Biochemist: The target is a Rieske 2Fe-2S domain-containing protein from Betaproteobacteria: MPWKKVCSLNDLEKDQIAEFDVQGVLVAVVRGENQPVVIPPMCPHLEEPLCEGVCDGRTLTCHKHLWQWDLETGNPMGLAQKPLKRYDSKVEGDTLFALIDQEILYDYE
The starting nanobody, numbered sequentially along its chain, is: DVQLVESGGGLVQPGGSLRLSCAASESLFKGYIMAWYRQGPGEQRELVAVINDDGDTVYADSVKGRFTISRDNAKNMVYLLMSNLRPEDTAVYYCNRGLYGPWGQGTQVTVSS

The predicted pose of the binder on its target:
Amino acid sequence: MPWKKVCSLNDLEKDQIAEFDVQGVLVAVVRGENQPVVIPPMCPHLEEPLCEGVCDGRTLTCHKHLWQWDLETGNPMGLAQKPLKRYDSKVEGDTLFALIDQEILYDYE
Amino acid sequence: DVQLVESGGGLVQPGGSLRLSCAASESLFKGYIMAWYRQGPGEQRELVAVINDDGDTVYADSVKGRFTISRDNAKNMVYLLMSNLRPEDTAVYYCNRGLYGPWGQGTQVTVSS
């Protein structure tokens, strides 16, 4: 089964950005206004942790250069020039699962 | 021993201006993104403005063009200059490093005739 447990939703506050180790793959989880989103932990722009940024419920903002993304679509907003990649995810009961076949990485060149 | 102290709130007429201040400890402030939040009566706390260590900013749509966030890195201070205030801006305003740790007491802004 490729679905892997990430965390309990009871461990996430609204708009919190938290990191989890999922069987050797580090991910970030953002609990926005809708479904939680599971993403690579580093910013698409530079190798900067997204958990140091902010979420307003809908928009994720990276702390370094304030690149922004629509959390539900991954579409870039404002100055962002790359999409936010995401893992497929689902919630069963109060547990968040993500479909992690291989670690998603960005090319910073 | 990490502290956030908001100040500068008050009663102001619609169209008026106020400048909020936030004093933070160096350990909370230096090198980090800082933000202002607000919570109106019966509402959830919402993000208002964000400023990174380099001074770049992002604003909520409801305050763009009226509010200006700034920071003084030498004094570990963050400011929110609020102009053209409206009754819907009435709230307790808080500063923080994102959702880091405990919130301060906040500073009340009331916009009323």

Structural biologist: All structures and binding changes here are computed predictions, not laboratory measurements.

Biochemist: What do Ile33Asn in CDR1 and Asp56Asn in CDR2 do?

Structural biologist: The mutant is predicted to bind much more weakly. In the starting design, our baseline, Ile33 rests against target His63 and Asp56 against target Leu66. The mutant has no reliable placement. Losing a hydrophobic contact at 33 may matter, but the two effects can't be separated.

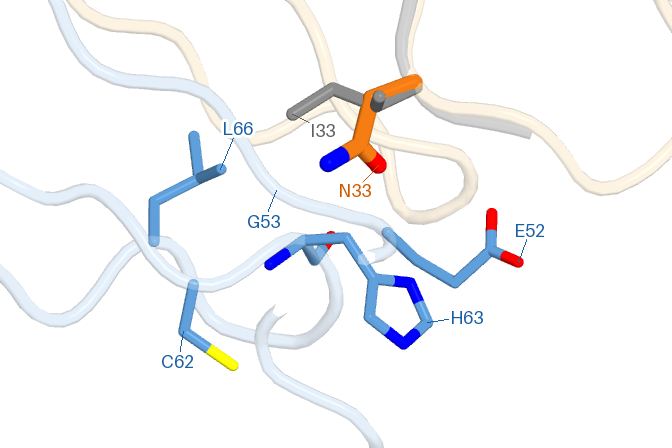
Ile33Asn, overlaid on the baseline pose near target His63 and Leu66, with the old side chain gray, the new one orange and target residues blue. Each close-up shows one of several predicted models, with close polar atoms joined by dashes; the text follows the consensus of the predictions, so the two can differ.

Biochemist: How about Tyr32Trp in CDR1 with Gly98Pro in CDR3?

Structural biologist: It is less likely to bind, by the model. Tyr32 only grazes target Glu52, and Gly98 target Val54, yet the pose becomes uncertain. Such faint contacts don't explain that, though proline could constrain the loop.

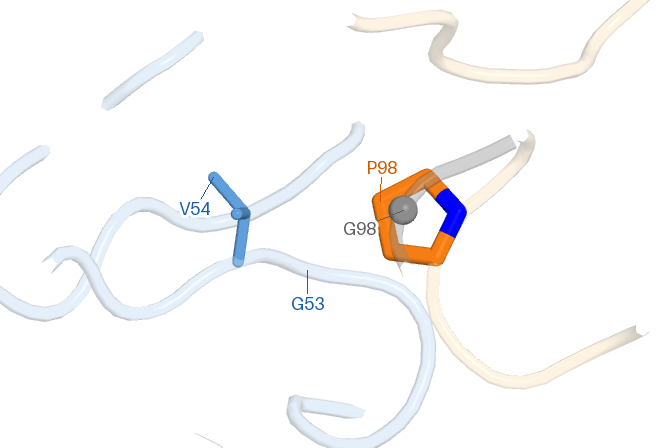
Gly98Pro beside target Gly53 and Val54.

Biochemist: And Asn52Glu with Thr57Leu, both in CDR2?

Structural biologist: They are predicted to diminish binding sharply. Asn52 hydrogen-bonds to the backbone of target Lys64 and lies against Leu66, which Thr57 just brushes. No dependable pose remains. Glutamate is longer and lacks asparagine's amide donor, so it may not preserve that bond.

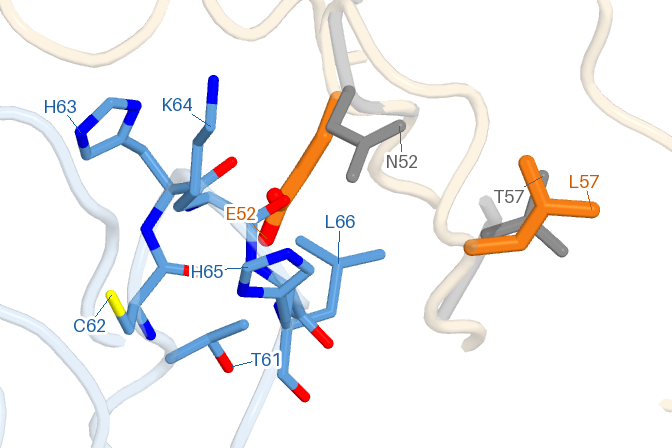
Asn52Glu and Thr57Leu, overlaid on the baseline pose near target Lys64 and Leu66.

Biochemist: What about Ile33Gln with Arg97Asn in CDR3?

Structural biologist: Binding is predicted to be far weaker, and the model can't place the nanobody convincingly. Arg97 hardly reaches target Glu52, so I suspect the polar replacement facing target His63, although a lost charge attraction could contribute.

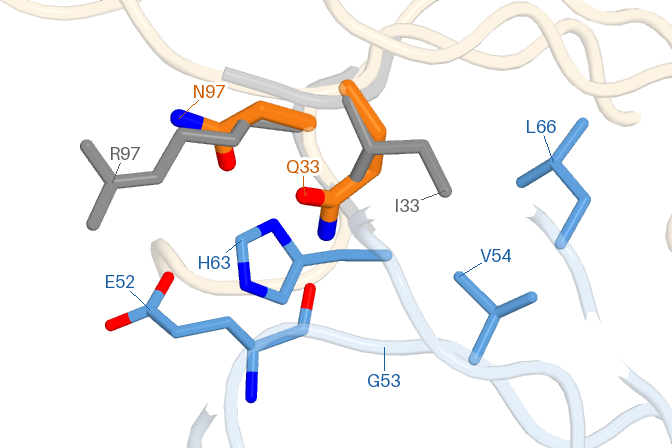
Ile33Gln and Arg97Asn, overlaid on the baseline pose near target Glu52 and His63.

Biochemist: Leu28Phe in CDR1 with Val58Asn in CDR2?

Structural biologist: This mutant is much less likely to bind, by the model. Leu28 has no lasting contact, whereas Val58 sits against target Leu66 and Gln68. The pose is now unresolved, perhaps because an amide is a poor partner for that leucine.

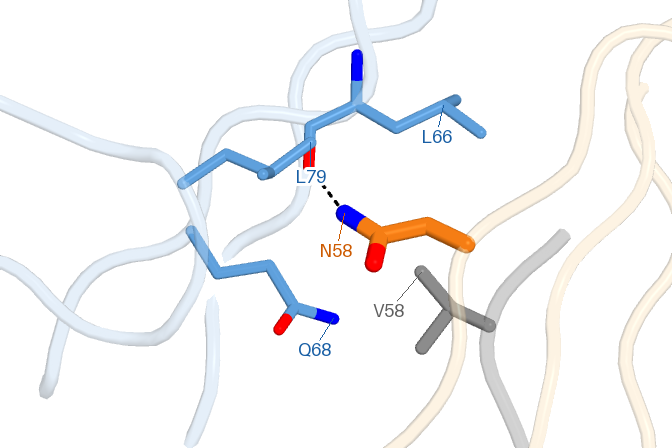
Val58Asn near target Leu66, Gln68 and Leu79.

Biochemist: What if Thr57Leu is paired with Gly98Val?

Structural biologist: The pair is predicted to diminish binding greatly. The original residues only skim target Leu66 and Val54, respectively, and the mutant finds no convincing pose. The contacts leave the cause open.

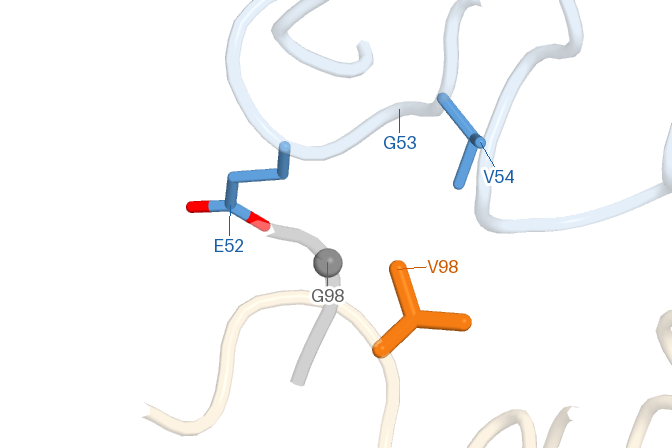
Gly98Val near target Glu52, Gly53 and Val54.

Biochemist: And Leu99Asn alone, in CDR3?

Structural biologist: It is predicted to bind more tightly. Leu99 leans on target Asp15, while Asn99 hydrogen-bonds to that residue's backbone. An amide seems better suited to this polar surface. This becomes the baseline.

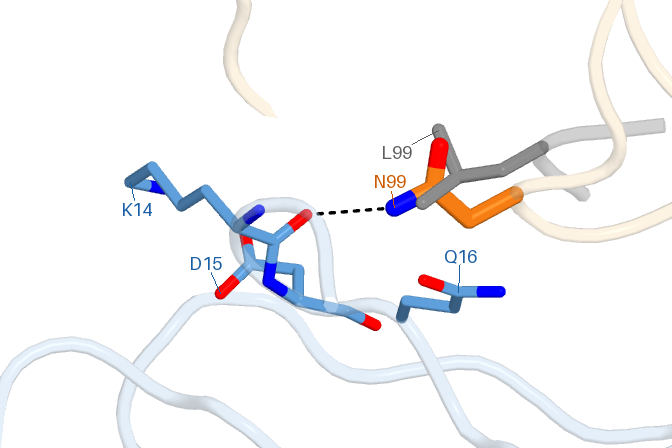
Leu99Asn beside target Lys14, Asp15 and Gln16.

Biochemist: What comes of Ile33Leu with Val58Ile?

Structural biologist: Together they are predicted to boost binding. Position 33 still meets target His63, position 58 still meets Leu66 and Gln68, and binder Val50 now reaches target Val54. Reshaping these hydrophobic side chains probably improves the fit, though neither can be credited alone. Both join the baseline.

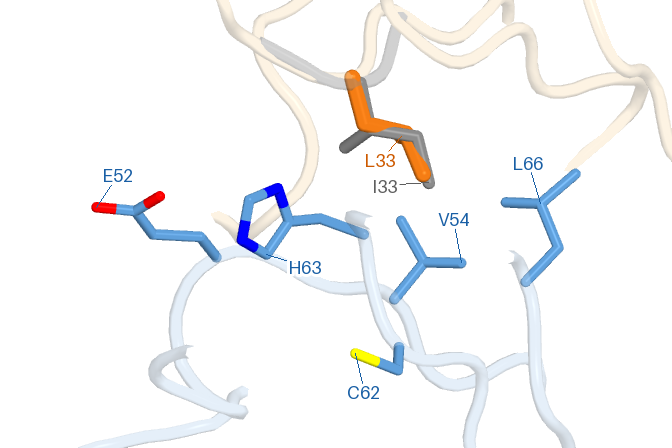
Ile33Leu near target Val54, His63 and Leu66.

Biochemist: How do Leu33Lys and Gly98Ser fare?

Structural biologist: The mutant is predicted to bind far more weakly, with no trustworthy pose. Leu33 lies against target His63, and Gly98 skims Glu52, Gly53 and Val54. Burying lysine's charge could be costly, but the serine may contribute.

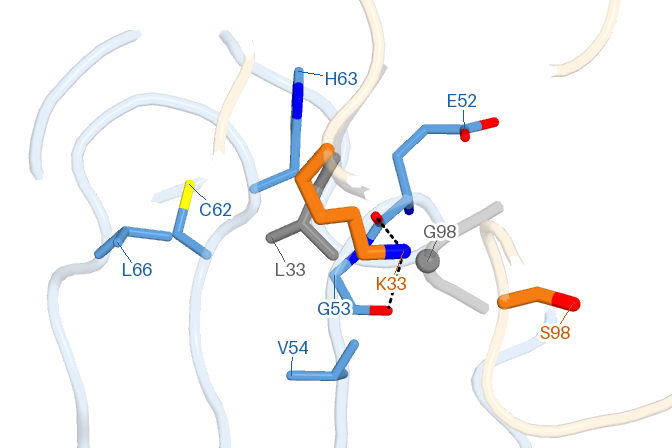
Leu33Lys and Gly98Ser near target Glu52, Val54 and His63.

Biochemist: And Leu33Glu by itself?

Structural biologist: It is far less likely to bind, by the model. Replacing the leucine against target His63 is enough to leave the pose undefined. That suggests this spot prefers a nonpolar side chain to a carboxylate, which is costly to strip of water.

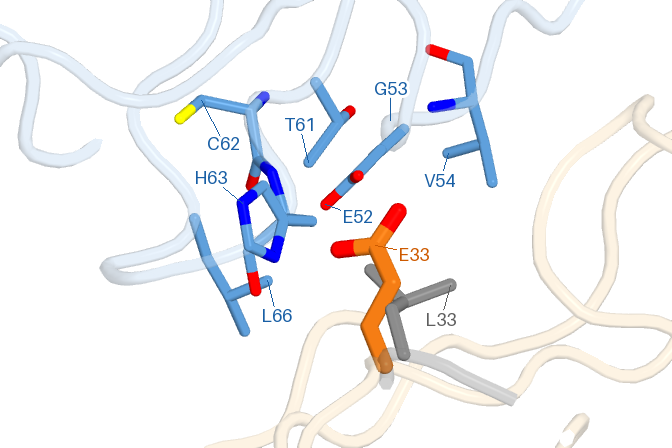
Leu33Glu near target Glu52, Val54 and His63.

Biochemist: What about Lys30Ser in CDR1 with Tyr100Pro in CDR3?

Structural biologist: Predicted binding is essentially unchanged. Neither position holds a consistent contact before or after. Binder Leu33 gains contact with target Val54, and binder Asn52 and Asn99 gain hydrogen bonds to the backbones of target His63 and Ile17, respectively, without net benefit. The baseline stays.

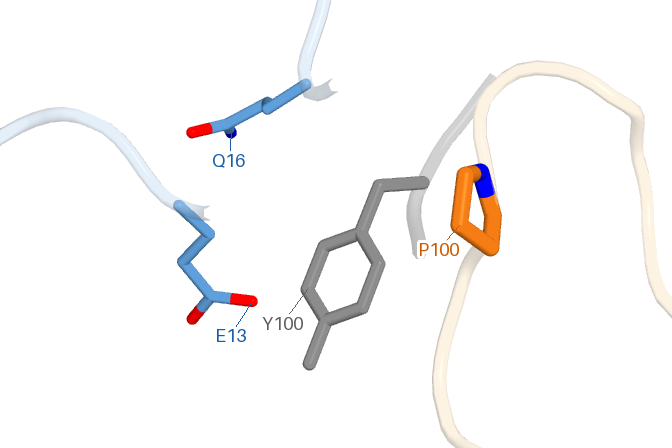
Tyr100Pro near target Glu13 and Gln16.

Biochemist: And Arg97Tyr with Gly98Arg?

Structural biologist: This mutant is more likely to bind, by the model. Neither new side chain touches the target consistently, and binder Tyr32 leaves target Glu52. However, binder Asn99 now nestles against target Gln16 and Ile17 and hydrogen-bonds to the Ile17 backbone. The pair may act indirectly by repositioning CDR3. Both are carried forward.

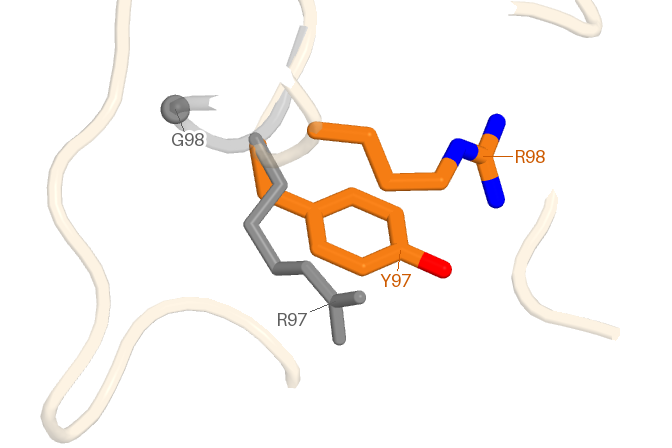
Arg97Tyr and Gly98Arg, with the old binder overlaid on the new pose and no target residue near enough to draw.

Biochemist: What do Tyr100His and Gly101Asn do in CDR3?

Structural biologist: They are predicted to diminish binding. In the current baseline, Tyr100 lies against target Glu13 and Gln16, and Gly101's backbone hydrogen-bonds to Glu13. His100 keeps only Gln16, and Asn101 loses the bond. Binder Leu47 and Val50 also leave target Val54, and binder Asp56 leaves Leu66, suggesting a wider loosening.

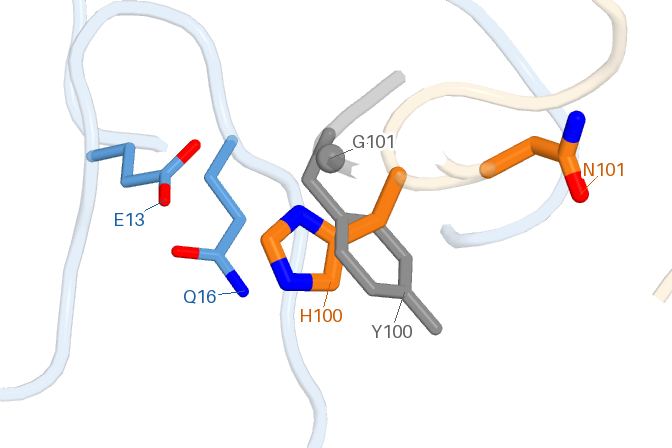
Tyr100His and Gly101Asn beside target Glu13 and Gln16.

Biochemist: Asp56Glu with Tyr100Pro?

Structural biologist: Binding is predicted to be weaker. Asp56 rests on target Leu66, but the longer Glu56 merely brushes His65 and Leu66. Pro100 keeps Gln16 but loses Glu13. Binder Gly101 loses its Glu13 bond, and Asn99 its bonds to the backbones of target Cys51 and Gly53. Proline may matter more now that Tyr100 is engaged, though Glu56 could share the blame.

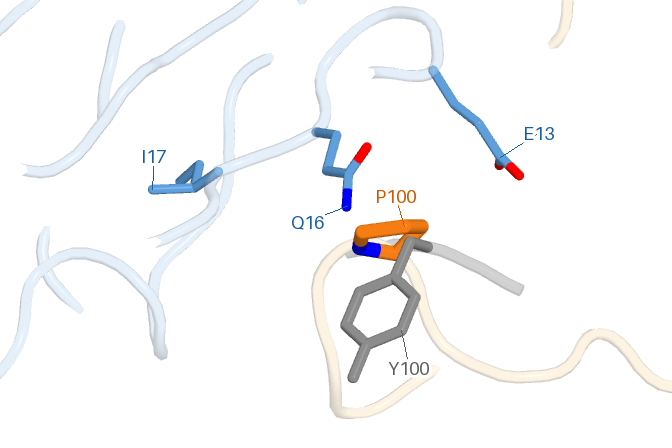
Tyr100Pro near target Glu13, Gln16 and Ile17.

Biochemist: How does Leu33Thr do alone?

Structural biologist: It is predicted to bind much more weakly. Threonine keeps the contact with target His63 and even adds a hydrogen bond to its backbone. Apparently that can't make up for leucine's larger nonpolar surface.

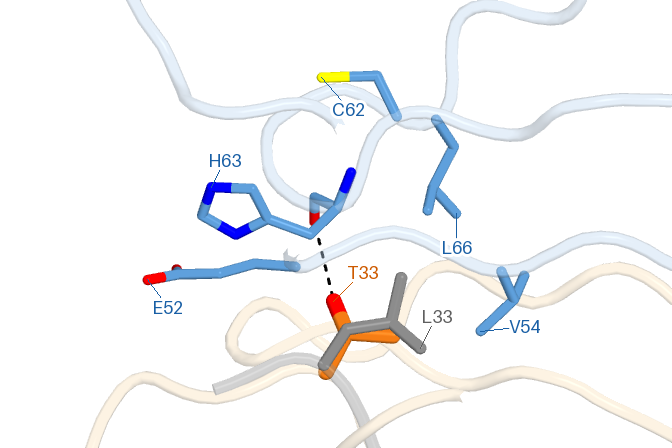
Leu33Thr near target Val54, Cys62 and His63.

Biochemist: And Leu33Ile with Gly101Ser?

Structural biologist: The mutant is much less likely to bind, by the model. Ile33 keeps target His63 and adds Leu66, but Ser101 loses the Glu13 bond. Binder Asp56 leaves Leu66, and Asn99 loses target Gln16 and its Cys51 bond. Isoleucine supports a pose in the starting design, so I suspect the serine, without being able to isolate it.

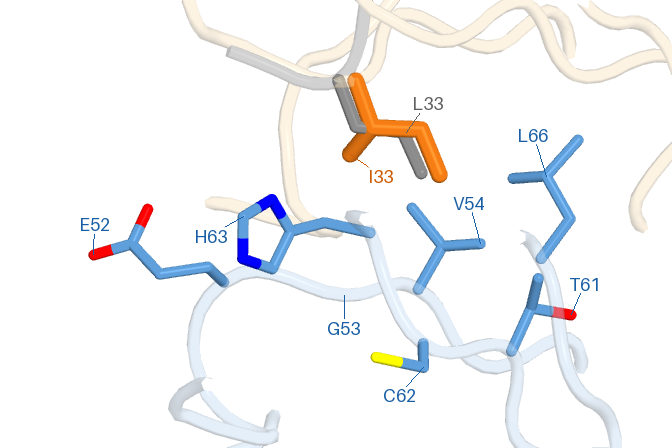
Leu33Ile near target Val54, His63 and Leu66.

Biochemist: What about Phe29Ile in CDR1 with Tyr100Arg?

Structural biologist: They are predicted to diminish binding. Position 29 makes no lasting contact either way. Arg100 keeps target Gln16 but loses Glu13, despite their opposite charges. Binder Asn99 trades target Gln16 and Ile17 for a bond to the Asp15 backbone, while binder Leu33 gains Gly53 and Val54. Tyrosine's ring may seat CDR3 better.

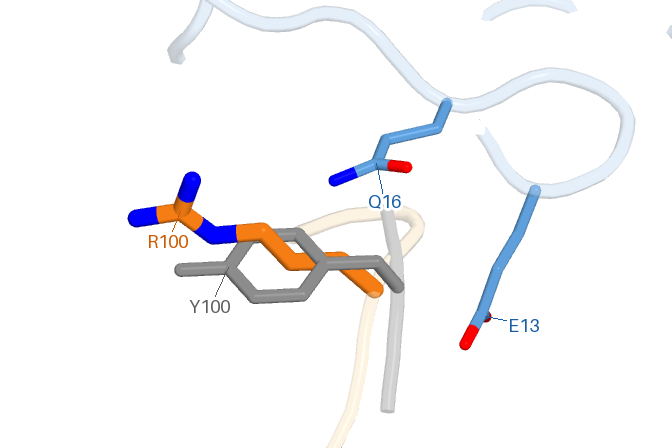
Tyr100Arg beside target Glu13 and Gln16.

Biochemist: And Tyr32Gly with Leu33Phe?

Structural biologist: This mutant is predicted to bind far more weakly. Position 32 has no steady contact before or after, and Phe33 adds target Val54 and Leu66 to His63. Yet binder Val50 loses Val54, Asp56 loses Leu66, and Asn99 loses Gln16 while gaining an Asp15 backbone bond. The ring may crowd its neighbours, or glycine may loosen CDR1.

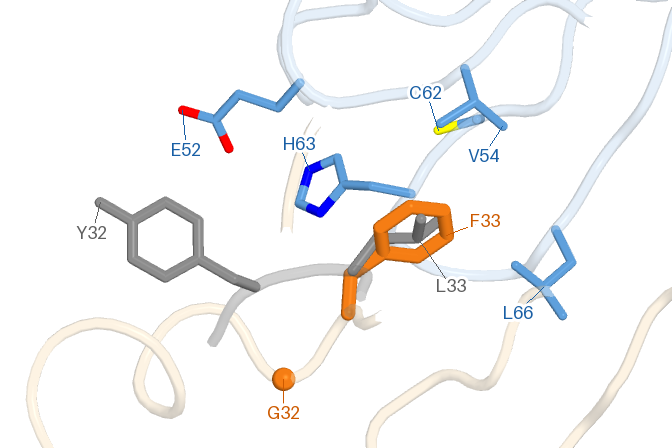
Tyr32Gly and Leu33Phe near target Val54, His63 and Leu66.

Biochemist: What do Asn99Ser and Tyr100Lys give?

Structural biologist: The mutant is less likely to bind, by the model. Asn99 touches target Gln16 and Ile17 and bonds to the backbones of Ile17, Cys51 and Gly53. Ser99 bonds instead to the Cys55 backbone, and Lys100 keeps Gln16 but loses Glu13. Binder Leu33 and Arg98 gain target Val54 and Glu52, respectively. Serine's short hydroxyl probably can't bridge the segments that the amide does.

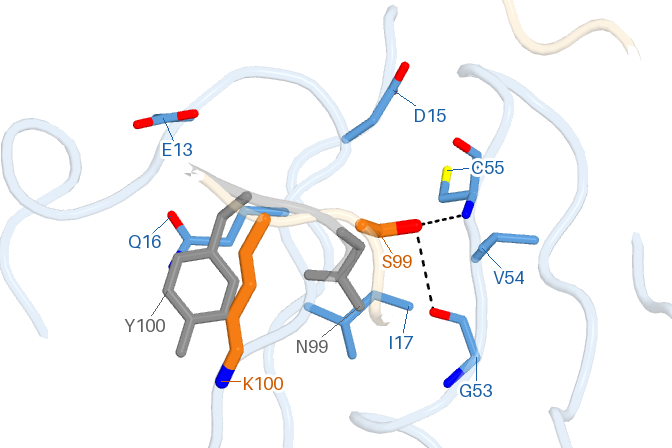
Asn99Ser and Tyr100Lys near target Glu13, Gln16, Ile17 and Cys55.

Biochemist: Which design is best overall?

Structural biologist: The one carrying Ile33Leu, Val58Ile, Arg97Tyr, Gly98Arg and Leu99Asn. It has a confidently modelled interface and is predicted to bind much more tightly than the start.
Its sequence is: DVQLVESGGGLVQPGGSLRLSCAASESLFKGYLMAWYRQGPGEQRELVAVINDDGDTIYADSVKGRFTISRDNAKNMVYLLMSNLRPEDTAVYYCNYRNYGPWGQGTQVTVSS

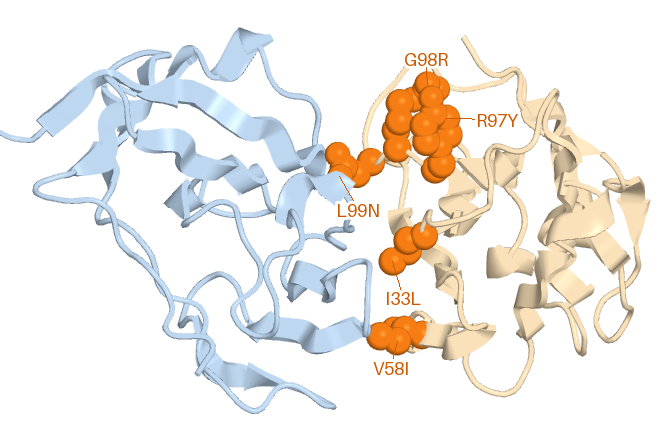
The whole final complex, with the target pale blue, the binder pale orange and side chains that differ from the start as orange spheres.

Biochemist: So what does this target want from a binder?

Structural biologist: The predictions favor aliphatic packing on one patch: binder Leu33 against target His63, Ile58 against Leu66 and Gln68, and Leu47 and Val50 against Val54. Alongside, binder Asn52 bonds to the target Lys64 backbone, and Asp56 rests on Leu66.

In CDR3 they favor an amide at 99 to bond with the target's backbone, tyrosine at 100 against target Glu13 and Gln16, and glycine at 101 with its backbone bonded to Glu13. Tyr97 and Arg98 seem to help indirectly. The binder's framework adds Gln44 and Arg45 at target Lys14, and Trp103 at Glu13.

The clearest thing to avoid is a charged or small polar residue at 33. Phenylalanine there, asparagine at 58, and replacing Asn52, Asn99, Gly101 or an engaged Tyr100 also look unfavorable, though that evidence comes from paired mutations.